SepF is a bacterial cell division protein, here from the Terrabacteria group. The site addressed on it was a mostly helical surface, with nonpolar and aromatic side chains alongside a few acidic ones, and the binder was a nanobody. All structures and binding effects described here, however plausible, were computed and not measured.

Target sequence: MFGKRKKQERKIGSAFDRLLNYTFKKDEDMNTQLLDLADIVINNRPLLANFEEIASIGEVNHAISFLSGVVYALDGSVYRLGDETRLFATGKAFEDGTLKKYIKDFGIDE

Starting nanobody: QVQLQESGGGLVQAGGSLRLSCAASGSTGSFDIAGWYRQAPGKQREFVAISVLGENVYAGSVKGRFTISRDNAKNTVYLQMNSLEPEDTAVYYCNVAIGGDKYWGQGTQVTVSA

The predicted pose of the binder on its target:
Amino acid sequence: MFGKRKKQERKIGSAFDRLLNYTFKKDEDMNTQLLDLADIVINNRPLLANFEEIASIGEVNHAISFLSGVVYALDGSVYRLGDETRLFATGKAFEDGTLKKYIKDFGIDE
Amino acid sequence: QVQLQESGGGLVQAGGSLRLSCAASGSTGSFDIAGWYRQAPGKQREFVAISVLGENVYAGSVKGRFTISRDNAKNTVYLQMNSLEPEDTAVYYCNVAIGGDKYWGQGTQVTVSA
């Protein structure tokens, strides 16, 4: 069943292969987490950010607004992939097309 | 309409410092995002520094040497450049976002000699 998707040739080092999946931790300083992730994102590594552990809607909106501003400055975009999940990527990270395929397959555009 | 004017570029020896300014004129609100970019001859424009929501983010090649700052009362964004290296030679552009619109300056030349 799942083997059908594994028949496709994978691009080693593609934006999708380099994607960082990160869950924000409520017991760590939010600003420290955001600045560390911004450093990763500006180097054109896509970020799949999960906010499931953060109860404060205000903190989640701040984090999304900050990371959105970072990718916007680098001609990028933000995509919702779930209620508590966002994909952040720079324009350069989108160039090889692998992220657009991922978003098409799993994105929620509502 | 918003107009941006960069200043403070010039020729400096390696190890030296420069401070760039970017003043916005026209009917404007506060900057939502402010940033500096640079383009060296034969290269694509690259990110240098941005200020977003009171936090600053830097390209790895300038981190620890460059500092972005703002003076909102003067509608001006600055780039303090210390410990300059010949590889920092480029035309530097400011970019600001106000109300969802982006505005670019015309650029200022920075040349760092060995």
């Amino acid at each position: 069943m799942f083997g059908k998707r594994k028949k496709q040739e994978r691009k080693i080092g593609s934006a999708f292969d380099r994607l960082l999946n990160y869950t924000f931790k409520k017991d760590e300083d939010m600003n420290t987490q955001l600045l560390d992730l911004a450093d990763i994102v500006i180097n054109n590594r896509p970020l799949l950010a999960n906010f499931e552990e953060i109860a404060s809607i205000g903190e989640v909106n701040h984090a999304i607004s900050f990371l959105s501003g970072v990718v916007y400055a680098l001609d990028g975009s933000v995509y919702r992939l779930g209620d508590e999940t966002r994909l952040f990527a720079t324009g350069k990270a989108f160039e090889d097309g692998t992220l657009k395929k991922y978003i098409k397959d799993f994105g929620i555009d509502e | 309409q918003v107009q941006l004017q960069e200043s403070g570029g010039g020729l400096v020896q390696a190890g030296g410092s420069l401070r760039l300014s970017c003043a916005a004129s026209g009917s404007t609100g506060s900057f939502d995002i402010a940033g500096w970019y640079r383009q060296a001859p034969g290269k694509q424009r690259e990110f240098v520094a941005i200020s977003v929501l009171g936090e600053n983010v830097y390209a790895g090649s300038v981190k620890g040497r460059f500092t972005i700052s703002r003076d909102n009362a003067k509608n001006t964004v600055y780039l303090q450049m210390n410990s300059l290296e010949p590889e920092d030679t480029a035309v530097y552009y400011c970019n600001v976002a106000i109300g969802g619109d982006k505005y670019w300056g015309q650029g200022t030349q920075v040349t760092v000699s060995a």

Residues are numbered sequentially along each chain, not by an antibody scheme. In the starting model, the binder's CDR2 residues I50, V52, L53, E55 and V57 covered a surface that included target I42, F66, G69, V70 and A73. Binder I33 in CDR1 and G100 and K102 in CDR3 met target Y72, and the framework added contacts through Y37, F47 and K63. Each design was made from, and compared with, the best so far, called the incumbent.

## Design 1: I50R, V52T, G100S

With I50R and V52T in CDR2 and G100S in CDR3, the nanobody ranked far lower than the start. Binder I50 had rested on target V70 and A73, and binder V52 on target F66 and G69. The variant could not be placed reliably. Burying arginine against nonpolar residues may have been costly, but that substitution was not tested alone.

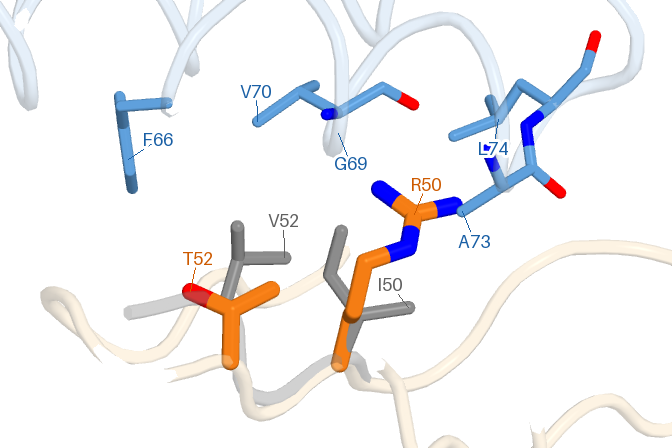
I50R and V52T laid onto the earlier pose, with old side chains gray, new ones orange, and target F66, G69, V70, A73 and L74 blue. Here and below, any dashes link polar atoms that lie close in one sampled model; only those that persist from model to model count as bonds in the text.

## Design 2: E55Y

The CDR2 substitution E55Y was predicted to bind better. The glutamate had touched only target F66. Tyrosine kept that contact, lay against target N31 and L35, and hydrogen-bonded to N31 and H62. An uncharged ring probably suited this partly nonpolar patch better than a carboxylate did. This design became the incumbent.

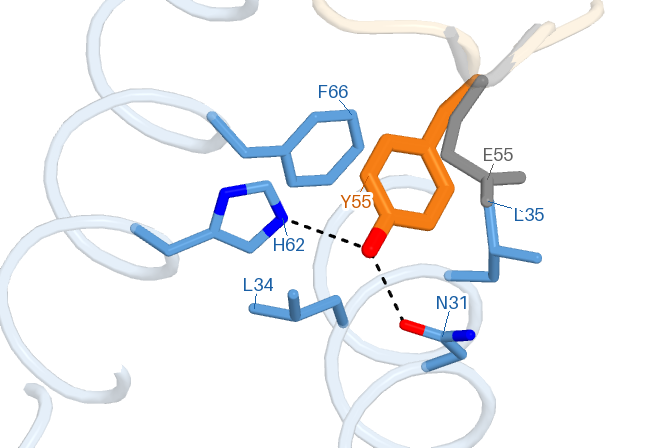
E55Y among target N31, L34, L35, H62 and F66.

## Design 3: I33S, V52A

Pairing I33S in CDR1 with V52A in CDR2 gave a design that ranked much worse. Both original side chains had covered target G69, with I33 also reaching target Y72 and V52 target F66. Glycine leaves a hollow on a helix, and shorter side chains may have failed to fill it, although no dependable pose emerged to show this.

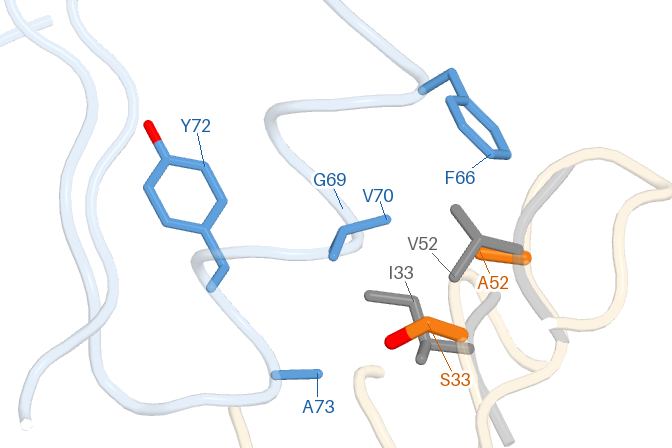
I33S and V52A beside target F66, G69, V70, Y72 and A73.

## Design 4: L53S

On its own, L53S in CDR2 ranked lower. Leucine had contacted target S65 and F66, whereas serine reached only F66, and binder Y55 also lost its hydrogen bond to target H62. Either loss could explain the decline. The incumbent kept L53.

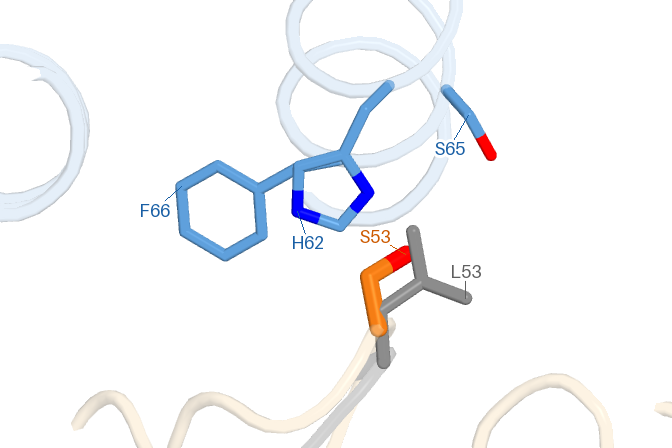
L53S next to target H62, S65 and F66.

## Design 5: Y55M, Y58E, K102Y

Under Y55M and Y58E in CDR2 and K102Y in CDR3, the modelled interface deteriorated sharply. M55 preserved the tyrosine's packing but not its hydrogen bonds, while position 58 stayed marginal. Binder K102 had lain against target Y72, hydrogen-bonded to its backbone and formed a salt bridge with target D75; Y102 made no lasting contact. Binder I33 and G100 also let go of Y72, suggesting that this whole side of the interface had loosened.

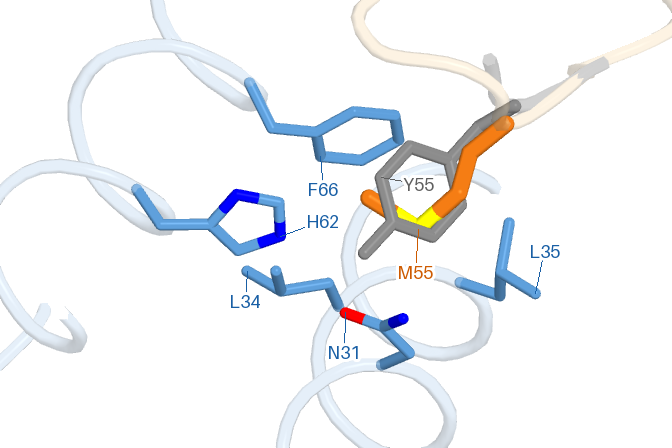
Y55M with target N31, L34, L35, H62 and F66.

## Design 6: V52I, K102S

A design carrying V52I in CDR2 and K102S in CDR3 was predicted to bind much worse. Its position on the target was uncertain. Serine could not replace the lysine's charge pairing with target D75, and isoleucine may have crowded the space by target F66, but the two effects could not be separated.

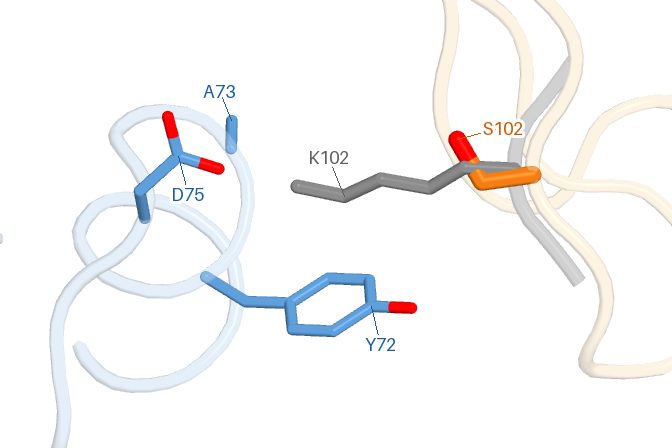
K102S laid onto the earlier pose, near target Y72, A73 and D75.

## Design 7: G29S, L53S, Y55L

With G29S in CDR1 and L53S and Y55L in CDR2, the nanobody ranked higher. Position 29 had no persistent target contact before or after, and S53 again gave up target S65. L55 lost the tyrosine's hydrogen bonds but stayed against target N31, L35 and F66 and newly reached L34.

Since L53S alone had ranked lower, leucine's fit against the target's leucines was the likeliest source of the gain, though Y55L was not isolated. All three substitutions were carried forward.

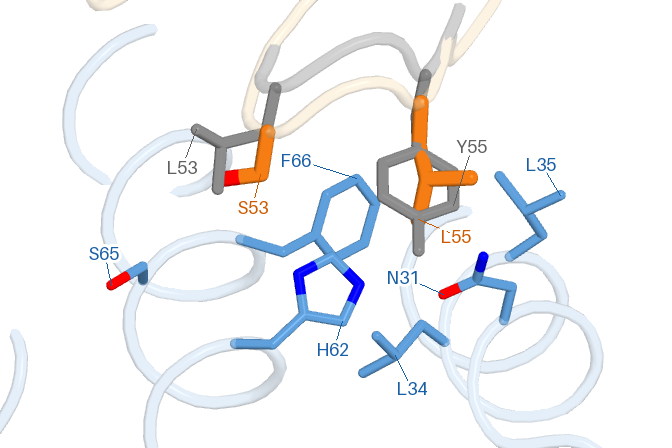
Y55L and L53S with target N31, L34, L35, H62, S65 and F66.

## Design 8: V52R, S53T, L55M

The CDR2 substitutions V52R, S53T and L55M together ranked far worse than the new incumbent. All three original residues had touched target F66, and the variant had no trustworthy pose. Replacing a compact valine with a long, charged arginine was the most drastic change, and so a plausible cause.

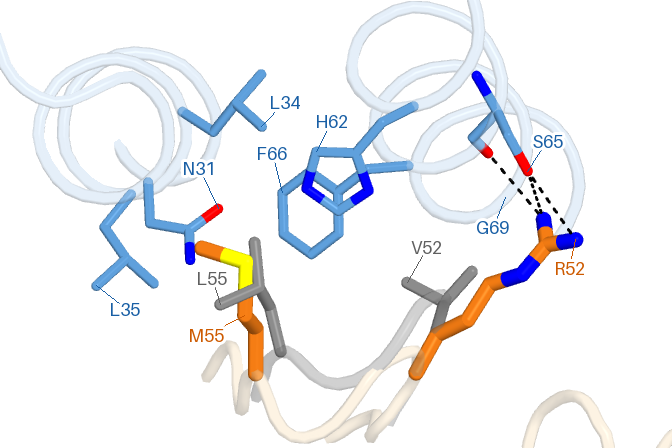
L55M and V52R with target residues including L34, L35, F66 and G69.

## Design 9: V52L, K102Y

Combining V52L in CDR2 with K102Y in CDR3 left the design ranked much lower. No reliable complex was obtained. As in design 6, a larger residue faced target F66 while the lysine partner of target D75 was removed, so either change could have been responsible.

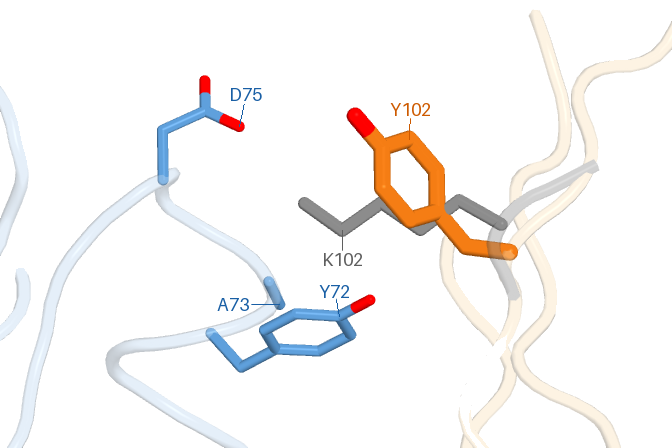
K102Y laid onto the earlier pose, beside target Y72, A73 and D75.

## Design 10: L55K, V57L, G100A

The design with L55K and V57L in CDR2 and G100A in CDR3 was predicted to bind far worse. In the incumbent, V57 sat against target A38, I42 and F66, and the G100 backbone hydrogen-bonded to target Y72. The new contacts could not be established. Lysine's charge may have been unwelcome beside target L34 and L35, or the added bulk at binder 57 and 100 may have interfered.

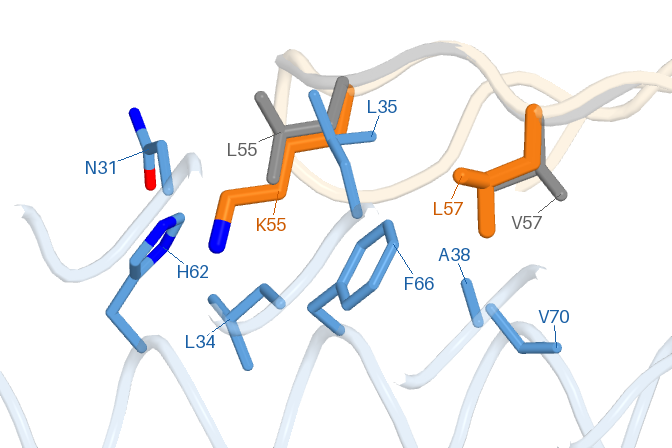
V57L and L55K laid onto the earlier pose, with target residues including L34, L35, A38, F66 and V70.

## Design 11: S53I, K102R

After S53I in CDR2 and K102R in CDR3, the modelled interface deteriorated. I53 gained contact with target H62 and S65. R102 kept the hydrogen bond to the backbone of target Y72, but neither the packing against it nor the salt bridge to D75, and binder I33 and G100 lost Y72 as well. These losses apparently outweighed the gain, suggesting that positive charge alone did not reproduce lysine's fit.

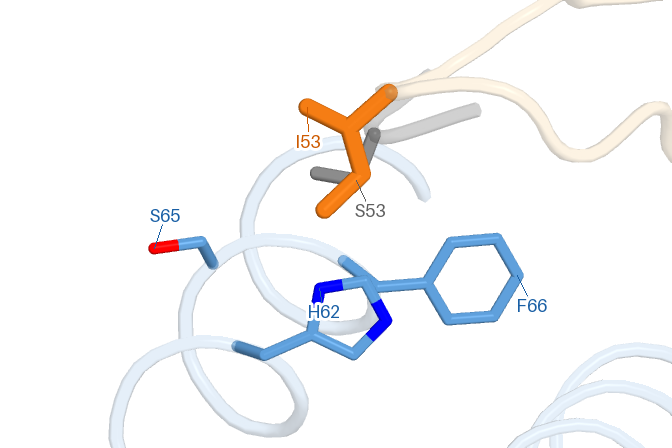
S53I beside target H62, S65 and F66.

## Design 12: L55E

L55E, which restored the starting residue at this CDR2 position, ranked far lower. Glutamate hydrogen-bonded to target N31 and still met L35 and F66, but the packing against N31 and L34 disappeared. The polar bond probably could not repay the lost nonpolar contact and the cost of partly burying a charge.

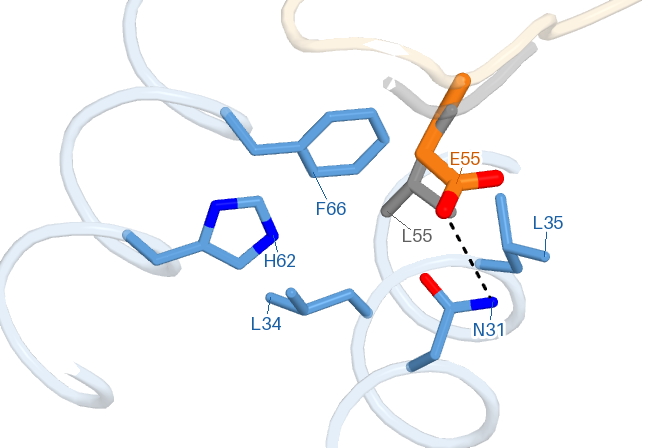
L55E among target N31, L34, L35, H62 and F66.

## Design 13: I50T, L55I

Together, I50T and L55I in CDR2 ranked much worse. The binding geometry was unresolved, so contacts offered no explanation. Threonine would have brought a hydroxyl toward the nonpolar target V70 and A73, while isoleucine, branching nearer the backbone than leucine, might have fitted less well by target L34.

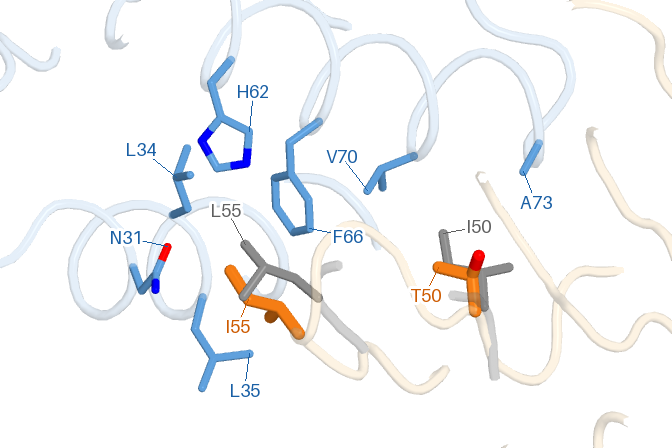
L55I and I50T with target residues including L34, L35, F66, V70 and A73.

## Design 14: L55S

With L55S alone in CDR2, the nanobody was predicted to bind much worse. Serine formed a hydrogen bond to target N31 and still touched F66, but it no longer reached L34 or L35. Because serine is uncharged, this suggested that binder position 55 needed nonpolar bulk, and not merely the absence of a charge.

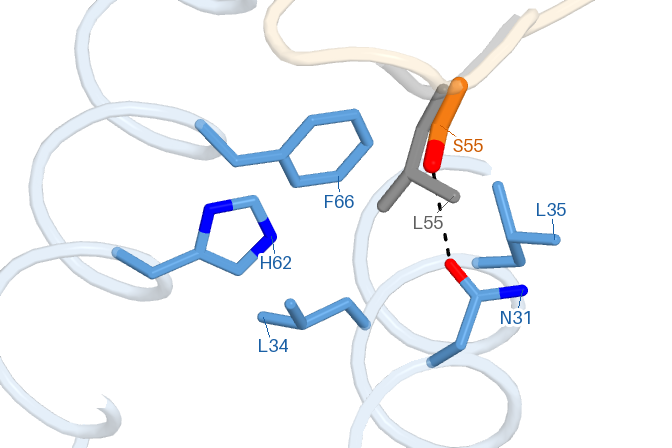
L55S with target N31, L34, L35, H62 and F66.

## Design 15: N56F, V57I, K102V

N56F and V57I in CDR2, joined by K102V in CDR3, ranked far worse. Binder N56 had only grazed target L35, whereas V57 and K102 had been well engaged. The variant found no convincing placement. Valine at 102 could not pair with target D75, though the enlarged CDR2 side chains may also have contributed.

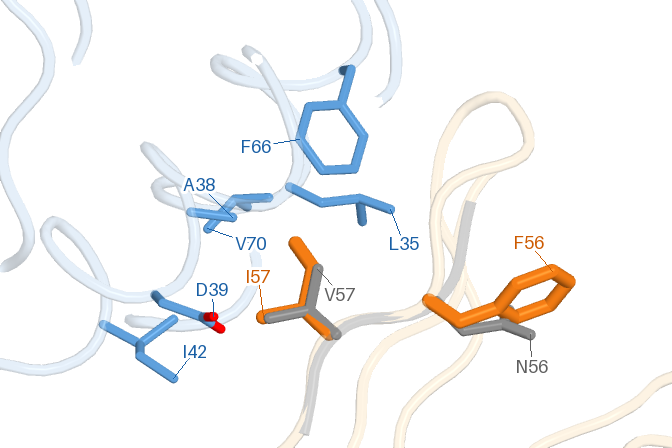
V57I and N56F laid onto the earlier pose, near target L35, A38, D39, I42, F66 and V70.

## Design 16: I50L, D101E

With I50L in CDR2 and D101E in CDR3, the modelled interface improved. L50 lay on target V70 and A73 just as isoleucine had, while binder position 101 went from brushing target Y72 to having no stable contact. Leucine may have fitted that nonpolar surface more comfortably, but the contacts did not explain the gain or assign it to either substitution. Both entered the incumbent.

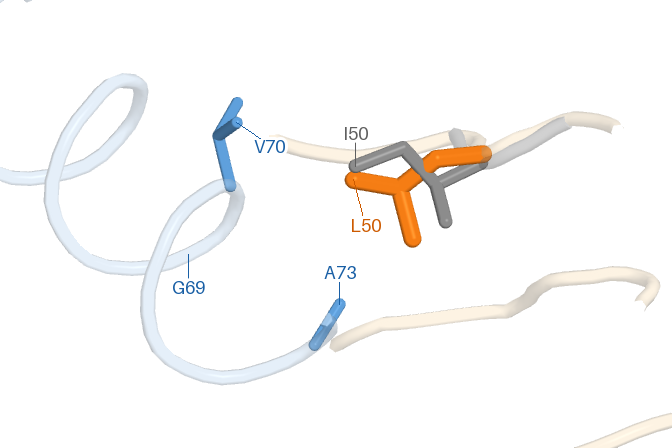
I50L next to target G69, V70 and A73.

## Design 17: A97I

The CDR3 substitution A97I ranked about level with the incumbent. Alanine had scarcely reached target Y72, whereas isoleucine settled against both Y72 and A73. Binder I33 lost its own contact with Y72, however, so one interaction seemed to have been traded for another. A97 was retained.

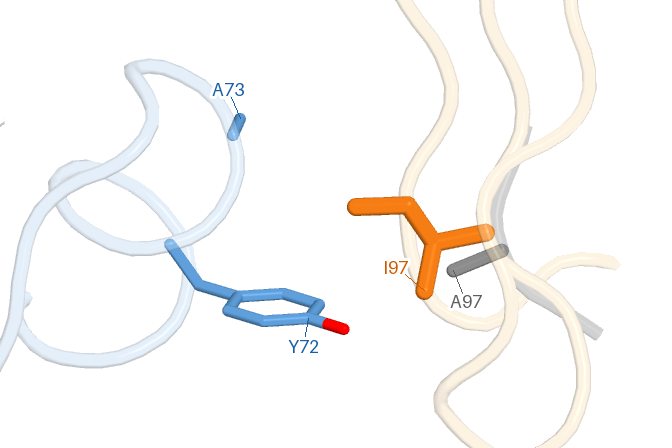
A97I beside target Y72 and A73.

## The resulting nanobody

Design 16 was the best overall and was predicted to bind far better than the start, from which it differed by G29S, I50L, L53S, E55L and D101E.

Final sequence: QVQLQESGGGLVQAGGSLRLSCAASGSTSSFDIAGWYRQAPGKQREFVALSVSGLNVYAGSVKGRFTISRDNAKNTVYLQMNSLEPEDTAVYYCNVAIGGEKYWGQGTQVTVSA

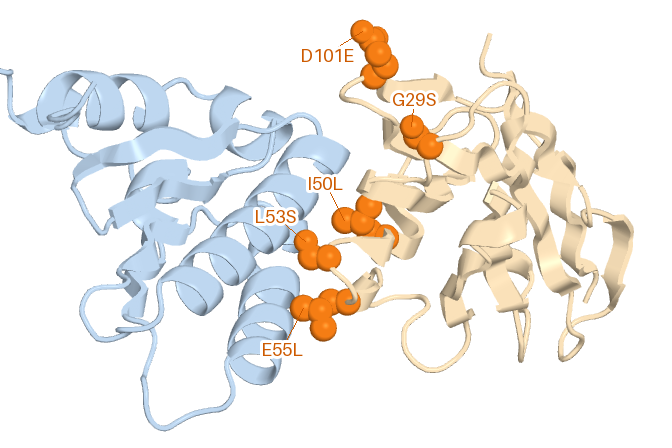
The whole final complex, with the target pale blue, the binder pale orange and the side chains that differ from the start as orange spheres.

## What this target wants from a binder

The predictions favored a nonpolar CDR2 surface over the target's helices. The clearest evidence concerned binder position 55, where a sizeable, uncharged side chain suited target N31, L34, L35 and F66. Tyrosine ranked above glutamate, and leucine far above both glutamate and serine, despite their hydrogen bonds to N31.

The best design also placed leucine at 50 against target V70 and A73, valine at 52 against target F66 and G69, and valine at 57 against target A38, I42 and F66. Every design that changed either valine or made position 50 polar ranked far lower, though always with other substitutions present. At binder 53, serine was tolerated, but leucine ranked higher in the only direct comparison.

Around target Y72, the predictions favored keeping binder I33 and K102, the lysine supplying packing, a hydrogen bond to the target backbone and a salt bridge to D75. Every design lacking it ranked lower, even with arginine in its place, although none changed it alone. The framework contacts were never varied: binder Y37 hydrogen-bonded to the backbone of target A73, binder F47 lay on target I42 and L74, and binder K63 paired with target D39.

On these predictions, the things to avoid were charged or small polar residues at 55, polarity or altered bulk at 50, 52 and 57, and new contacts gained at the expense of the hold on target Y72 and D75.